Nanobody variants against the thiamine biosynthesis protein ThiS

The target was ThiS from Gammaproteobacteria: MEISVNGEVMTVPADVTTVAALIDRLDIAHRKYFIIEKNREVVMKEDYATEPVRANDCFEIVHFVGGG

The starting nanobody, numbered sequentially rather than by an antibody scheme, was: EVQLVESGGRLVRTGGSLRLSCAASGYTSDSYIIGWFRQAPGKEREVVAAIYIKLGITWYADSVKGRFTISRDNAKNTVYLQMNSLKPEDTAVYYCARAEMGRGDLLFPSAYAYWGQGTQVTVSS

Structure prediction before any mutation:
């Protein structure tokens, strides 16, 4: 299925059904500081495991790689 | 057009405190980040603190953690940097900058589309 991440369309496997799975695919799960909006709404950390990922969802993500 | 104006930079003694302000103007949503950067002479700009305006989520560089506090007043479109326990190493021009959501890694100045003109902070021994 196709989604948008930071303005770029990407195709994700069928097993990427939750925001938590998307975070793992994007290799940002180990970052302490990142923020995810799905369709202009913040996805709270406690909801990552249950928040669905569907075709045409638009994700906007920011993070700090170096941690400081 | 988004404009950012810093104020509050001045000379302070080691151990002193100072509050910087970053006033924003122009049309804007609340889905953005304000970062405070500093640049000492001969050094690269470095981010010291950032805040996600919509929820007030904050980040701090290790060199300032526990000493600096970033905060917001959304009614005034203003972000503050409270700097306590100042050291000579904190001497720099301080800039506020704005990044939209989706800009990726906020450590890099290239993620920020809008910049203030800077305010000088000098910490004397």
């Amino acid at each position: 299925m196709e989604i948008s991440v930071n303005g770029e369309v990407m195709t994700v496997p069928a097993d990427v059904t939750t925001v938590a799975a998307l975070i793992d695919r994007l290799d940002i799960a180990h970052r302490k500081y990142f923020i995810i909006e799905k369709n202009r709404e913040v996805v709270m950390k406690e909801d990552y495991a249950t928040e669905p990922v569907r075709a045409n969802d638009c994700f906007e993500i920011v993070h700090f790689v170096g941690g400081g | 057009e988004v404009q950012l104006v810093e104020s509050g930079g001045r000379l302070v003694r080691t151990g002193g405190s100072l509050r910087l302000s970053c006033a924003a103007s122009g049309y804007t949503s609340d889905s953005y980040i304000i970062g405070w950067f500093r640049q000492a002479p001969g050094k690269e700009r470095e981010v010291v603190a950032a805040i996600y305006i919509k929820l007030g989520i904050t980040w701090y560089a290790d060199s300032v953690k526990g000493r600096f506090t970033i905060s917001r007043d959304n009614a005034k479109n203003t972000v503050y940097l409270q700097m306590n326990s100042l050291k000579p190493e904190d001497t720099a021009v301080y800039y506020c900058a704005r990044a939209e959501m989706g800009r990726g890694d906020l450590l890099f100045p290239s993620a920020y589309a809008y910049w203030g003109q800077g305010t000088q902070v000098t910490v004397s021994s």

All structures and binding changes described here were predicted by computation, and none was observed in an experiment.

The first mutant, L55V/L107V, was predicted to stabilize the complex greatly relative to the starting design. In CDR2, L55 had rested on target V42, whereas V55 only grazed target V42 and M44. In CDR3, V107 kept the leucine's contact with target F64. Elsewhere, binder Y52 gained packing and K54 a salt bridge with target E37, and binder W59 gained a hydrogen bond to the backbone of target G66. The shorter side chains may have let their neighbours settle closer, though neither change was tested alone. This mutant became the incumbent, the design on which further changes were made.

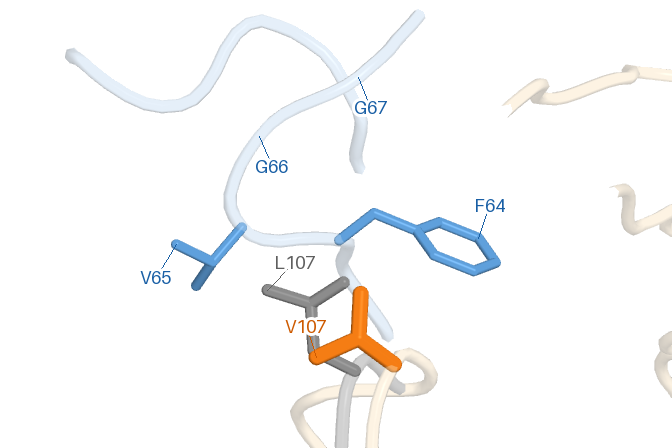
L107V beside target F64, V65, G66 and G67, with the old side chain gray, the new one orange and target residues blue. Throughout, dashed lines are the polar contacts of just the one model drawn; a bond that most other predictions lack is treated as absent in the text.

S31K/L106G had far lower predicted affinity than the incumbent and was dropped. S31 in CDR1 had hydrogen-bonded to target E37, while L106 in CDR3 had lain against target V62 and F64 and paired its backbone with target H63. The mutant could not be placed reliably on the target. Losing either the small hydrogen-bond donor or the hydrophobic side chain could have been responsible.

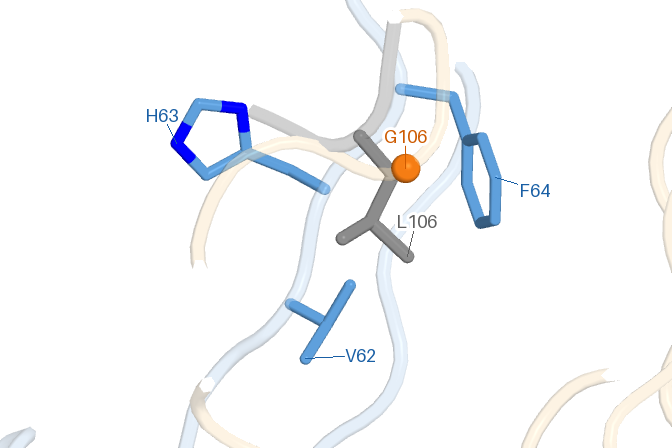
L106G with target V62, H63 and F64.

L106I, when placed in the incumbent, shifted modelled binding unfavorably and was not kept. Isoleucine preserved the leucine's contacts, but binder W59 lost its hold on target G66 and G67, and binder K65 came near the like-charged target K32. New packing of binder V47 on target F64 and W59 on target I35 did not compensate. Branching next to the backbone may have nudged the whole binder into a poorer position.

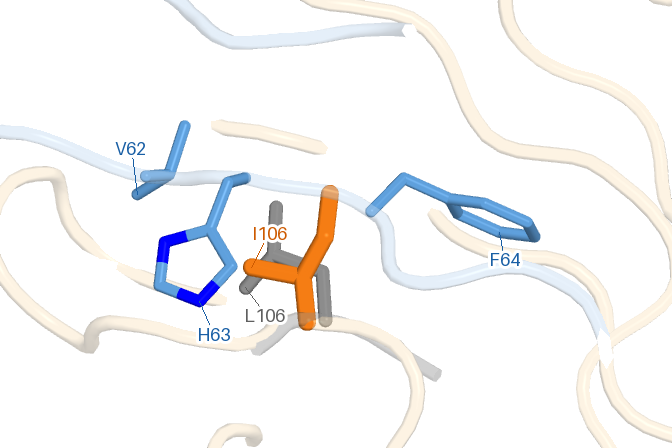
L106I with target V62, H63 and F64.

K54I/V55A was predicted to be strongly affinity-lowering and was discarded, with no dependable pose to inspect. Binder K54 had formed a salt bridge with target E37, hydrogen-bonded to the backbone of target R40 and leaned on target V42. An isoleucine side chain can make neither polar interaction, so it seemed a likelier cause than trimming the marginal V55.

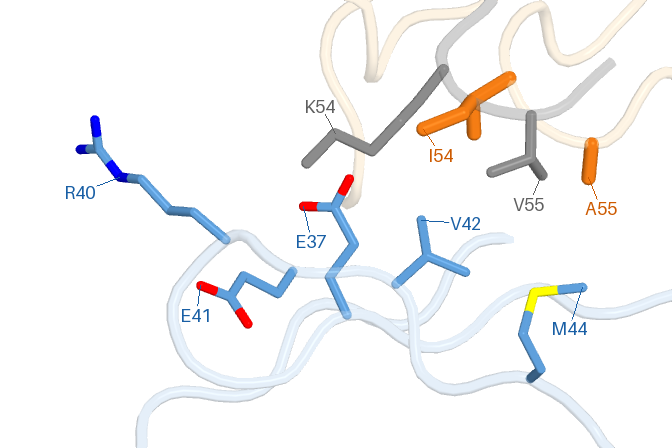
K54I/V55A with target E37, R40, E41, V42 and M44.

S31I/A50L was a probable large impairment to computed binding, and the incumbent stood. Isoleucine removed the hydroxyl that had bonded to target E37, and leucine added bulk where the small A50 of CDR2 had met target F64. A lost hydrogen bond and crowding were both plausible, but no trustworthy structure emerged to distinguish them.

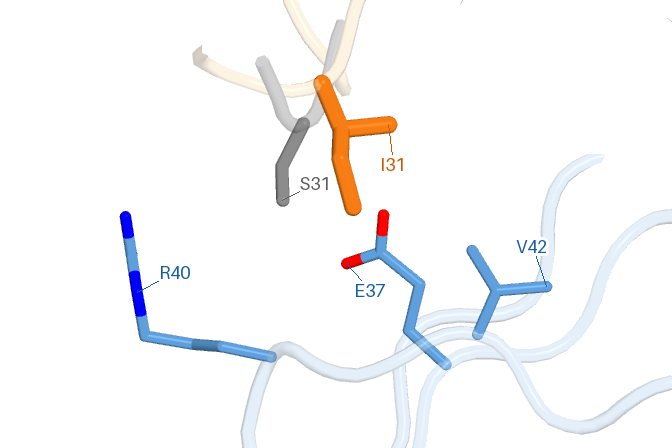
S31I with target E37, R40 and V42.

G104Q/V107M was predicted to destabilize the complex severely and was set aside. The backbone of binder G104 had paired with target H63, and V107 had touched target F64. The mutant's placement was uncertain. Glutamine may have disfavored a loop shape that glycine allowed, although the longer methionine could also have contributed.

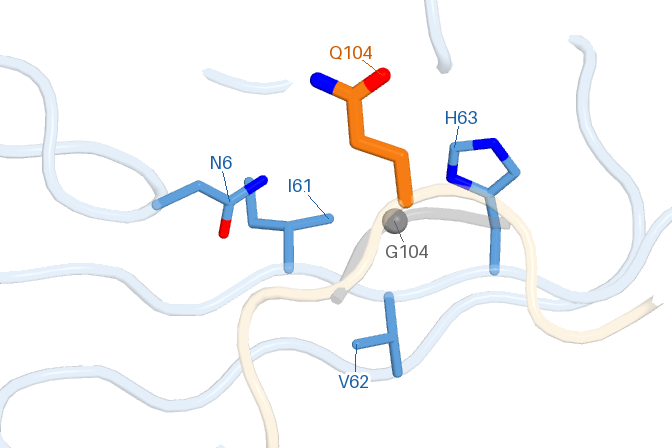
G104Q with target N6, I61, V62 and H63.

For W59Q, expected affinity was far below the incumbent's, and tryptophan stayed. This CDR2 residue had spanned target Y33, F64 and the tail from G66 to G68, with a hydrogen bond to the G66 backbone. No reliable pose was found with glutamine, which can donate a hydrogen bond but presumably could not replace the broad aromatic surface.

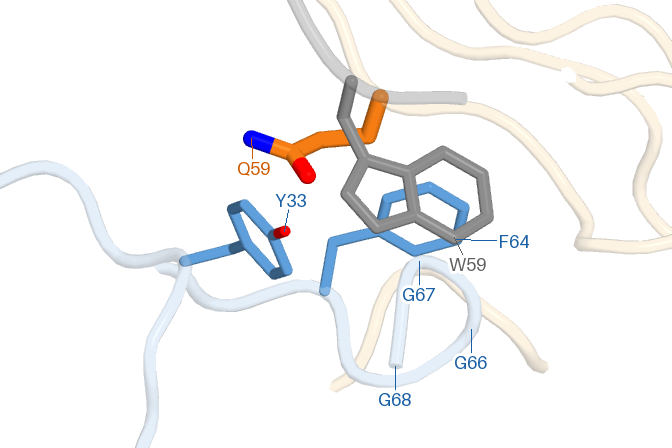
W59Q with target Y33, F64, G66, G67 and G68.

Introducing I57V/D105P moved predicted binding in an unfavorable direction, so neither change was retained. Binder V57 still touched target I35. D105 had packed against target H63 and V65 and hydrogen-bonded to the V65 backbone, whereas proline lay against target V65 and G66 without that bond. The binder's K54 salt bridge and W59 hydrogen bond also disappeared. These polar losses probably outweighed the added packing by binder L106 and V107.

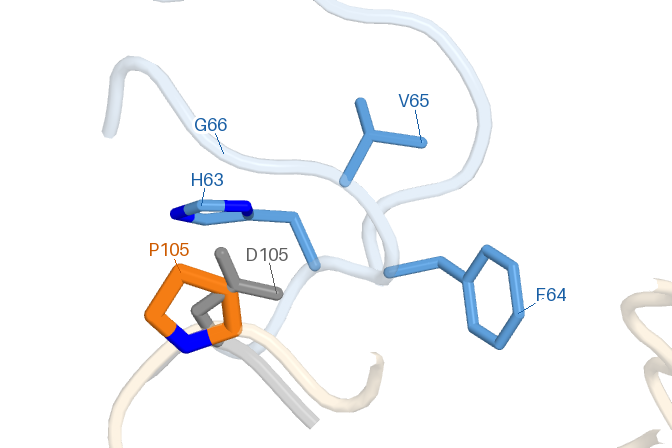
D105P with target H63, F64, V65 and G66.

R103K/L106Y was classed by the prediction as sharply affinity-lowering and was rejected. Binder R103 had only brushed target I61 and V62, and lysine kept its charge. Suspicion therefore fell on tyrosine, perhaps too large for the leucine's place against target V62 and F64, but there was no credible pose to confirm this.

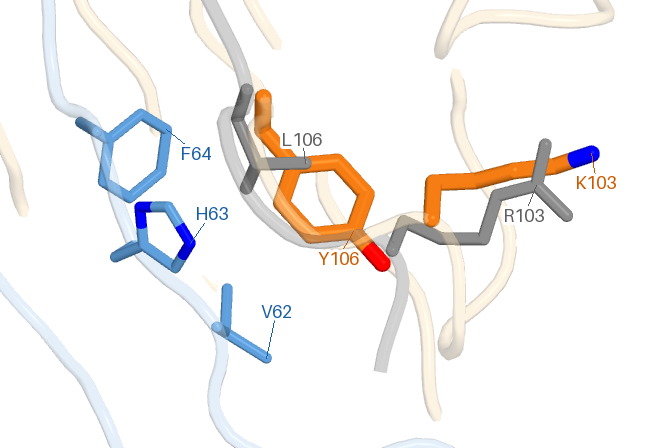
R103K/L106Y with target V62, H63 and F64.

V107T was a probable improvement in modelled binding and became the incumbent. Valine's packing on target F64 gave way to a hydrogen bond from threonine to the backbone of target V65, while binder D105 gave up its own bond and packing there. Threonine has nearly the shape of valine, so its hydroxyl likely suited a position within reach of the target's main chain.

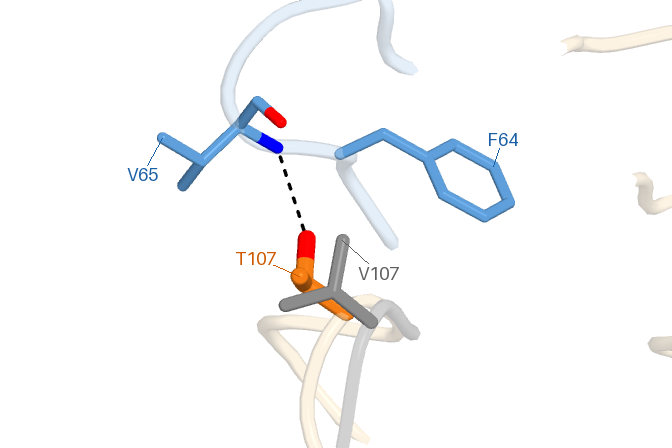
V107T with target F64 and V65.

The computed outcome of R103S/L106A was a less stable complex, and it was not carried forward. Serine remained as peripheral as arginine had been. A106 kept the backbone bond to target H63 and contact with target F64 but no longer reached target V62. Binder D105 gained hydrogen bonds to the target's tail while W59 lost contacts there. Alanine appeared too short to fill the leucine's space.

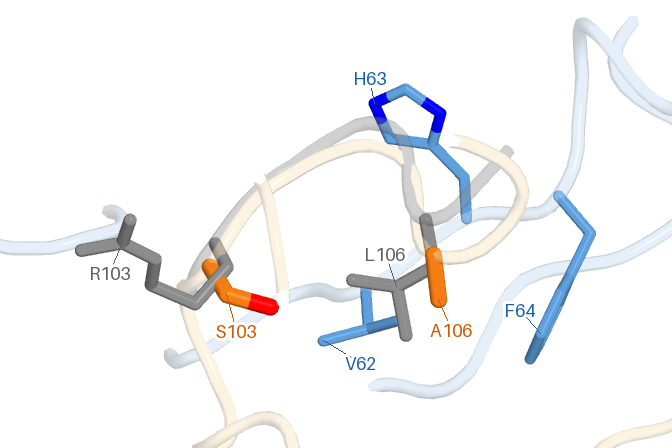
R103S/L106A with target V62, H63 and F64.

I33M/F108P had higher predicted affinity than the incumbent and replaced it. In CDR1, I33 had touched only target V62, whereas methionine reached target I35, V62 and F64. Binder M101 gained a backbone bond with target I61 while leaving target E60, and binder I57 picked up target Y33. The flexible methionine plausibly covered the hydrophobic patch better. Binder position 108 made no persistent contact before or after, but proline might have helped by shaping CDR3, so the credit could not be divided.

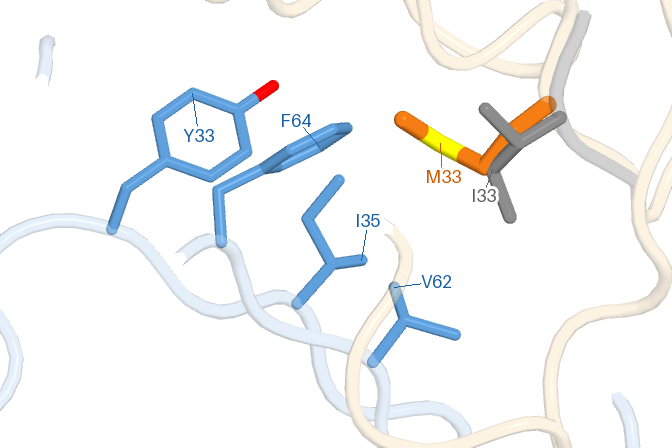
I33M with target Y33, I35, V62 and F64.

Placed in this incumbent, R103Y/G104T shifted computed binding very unfavorably and was dropped. Y103 stayed at the fringe. T104 added hydrogen bonds to target N6 and H63 but lost glycine's backbone pairing with target I61. Binder S31 also lost target E37, and M33 lost target V62. The new local contacts seemed to come at the expense of the wider fit.

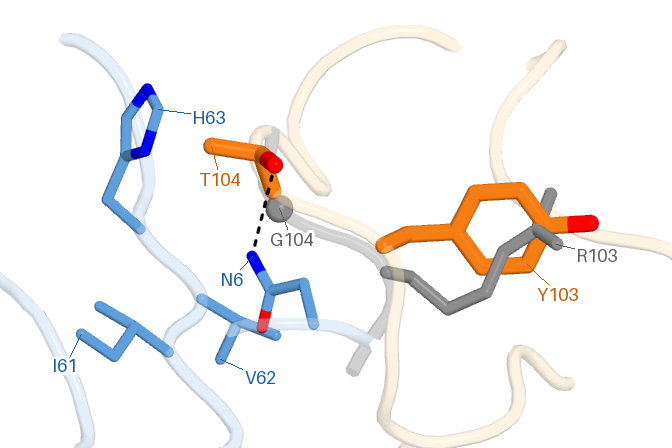
R103Y/G104T with target N6, I61, V62 and H63.

S29D/V55A was predicted to be affinity-preserving, which left the incumbent in place. S29 in CDR1 had scarcely reached target R40, and aspartate formed a salt bridge with it, while A55 lost valine's faint contact with target V42 and M44. Either both changes mattered little or a gain and a loss cancelled. The result also pointed toward K54I as the main liability in K54I/V55A.

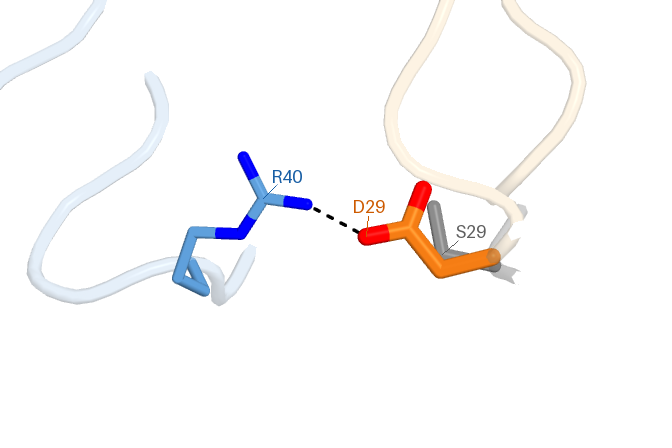
S29D with target R40.

G102V was a probable major impairment to predicted binding, and glycine was kept. Binder G102 had skimmed target N6, E60, I61 and V62. Valine packed against target V62 and binder R103 engaged target N6, but binder M33 lost target I35 and V62, and the S31 hydrogen bond broke. The added bulk may have wedged CDR1 away from the target's sheet.

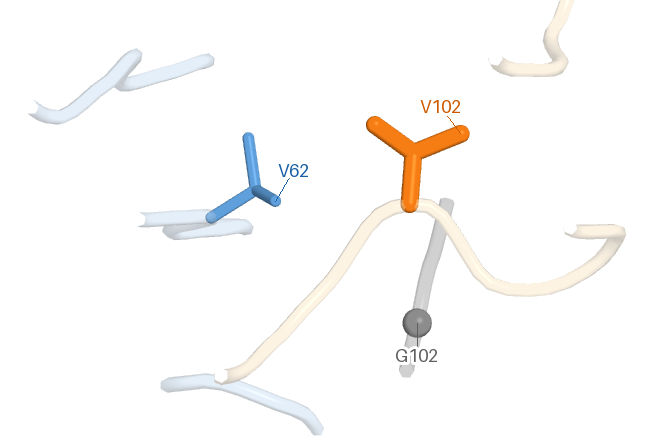
G102V with target V62, the old binder laid onto the new pose.

G104L was expected to destabilize the complex greatly and was not adopted. Leucine packed on target I61 and H63, but of glycine's two backbone pairings only the one with H63 survived. Binder S31, M33 and M101 lost contacts with target E37, V62 and I35, respectively. This single change supported what the glutamine and threonine mutants had suggested, that a side chain at 104 disturbed the loop's fit along the target strand.

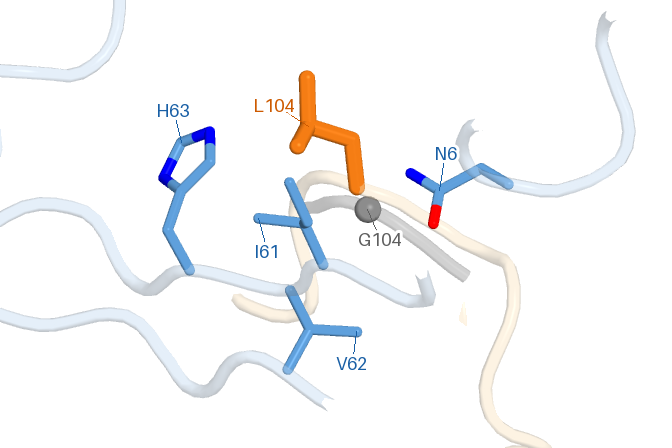
G104L with target N6, I61, V62 and H63.

R103F/D105E gave much lower modelled affinity than the incumbent and was discarded. F103 hardly met target V62, and E105 added target V65 to the existing contact with H63. Meanwhile the binder's K54 salt bridge was lost, as were the contacts of M33 with target V62 and M101 with target I35. The local contacts did not explain so large a fall or show which change caused it.

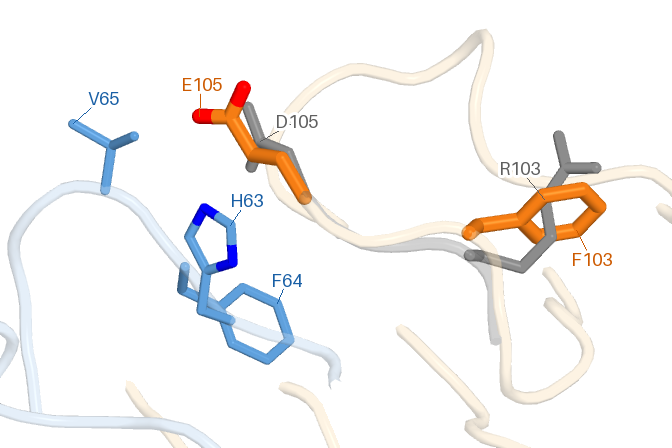
R103F/D105E with target H63, F64 and V65.

The best design overall carried I33M/L55V/L107T/F108P. It had a confidently modelled interface and was predicted to bind far better than the start. Its sequence was: EVQLVESGGRLVRTGGSLRLSCAASGYTSDSYMIGWFRQAPGKEREVVAAIYIKVGITWYADSVKGRFTISRDNAKNTVYLQMNSLKPEDTAVYYCARAEMGRGDLTPPSAYAYWGQGTQVTVSS

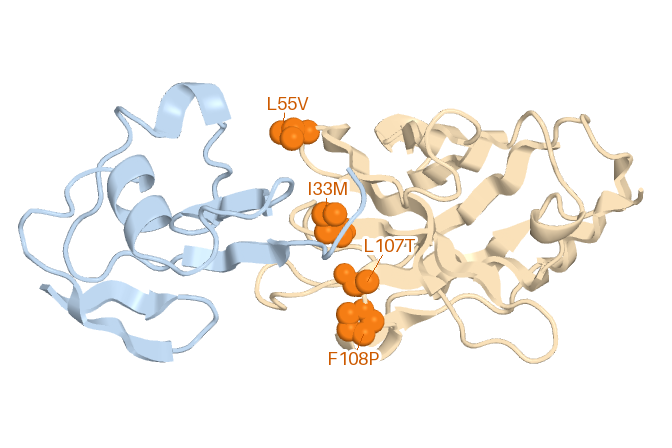
The final complex, with the target pale blue, the binder pale orange and the side chains that differ from the start as orange spheres.

The predictions favored a binder that covered the target's hydrophobic I35, V62 and F64 with closely fitted side chains. Leucine at binder 106 fared better than isoleucine, and every mutant with a smaller or aromatic residue there also fell behind. Methionines at 33 and 101 and alanine at 50 completed the cover, with M33 tested only alongside P108. Tryptophan at 59 extended it across target Y33 and the glycine tail.

Around that patch, the predictions favored polar partners for target E37, supplied by binder S31, Y52 and K54, and threonine at 107 for the backbone of target V65. They also favored glycines at binder 102 and 104, where CDR3 ran along the target strand and paired with I61 and H63. Binder positions 29 and 55 appeared more tolerant, while 103 and 105 were changed only in losing pairs and remained unresolved. The changes to avoid were bulk at either glycine, replacement of W59 or L106, and probably removal of the polar groups facing target E37. A new local contact tended not to improve predicted binding when several established contacts elsewhere were lost with it.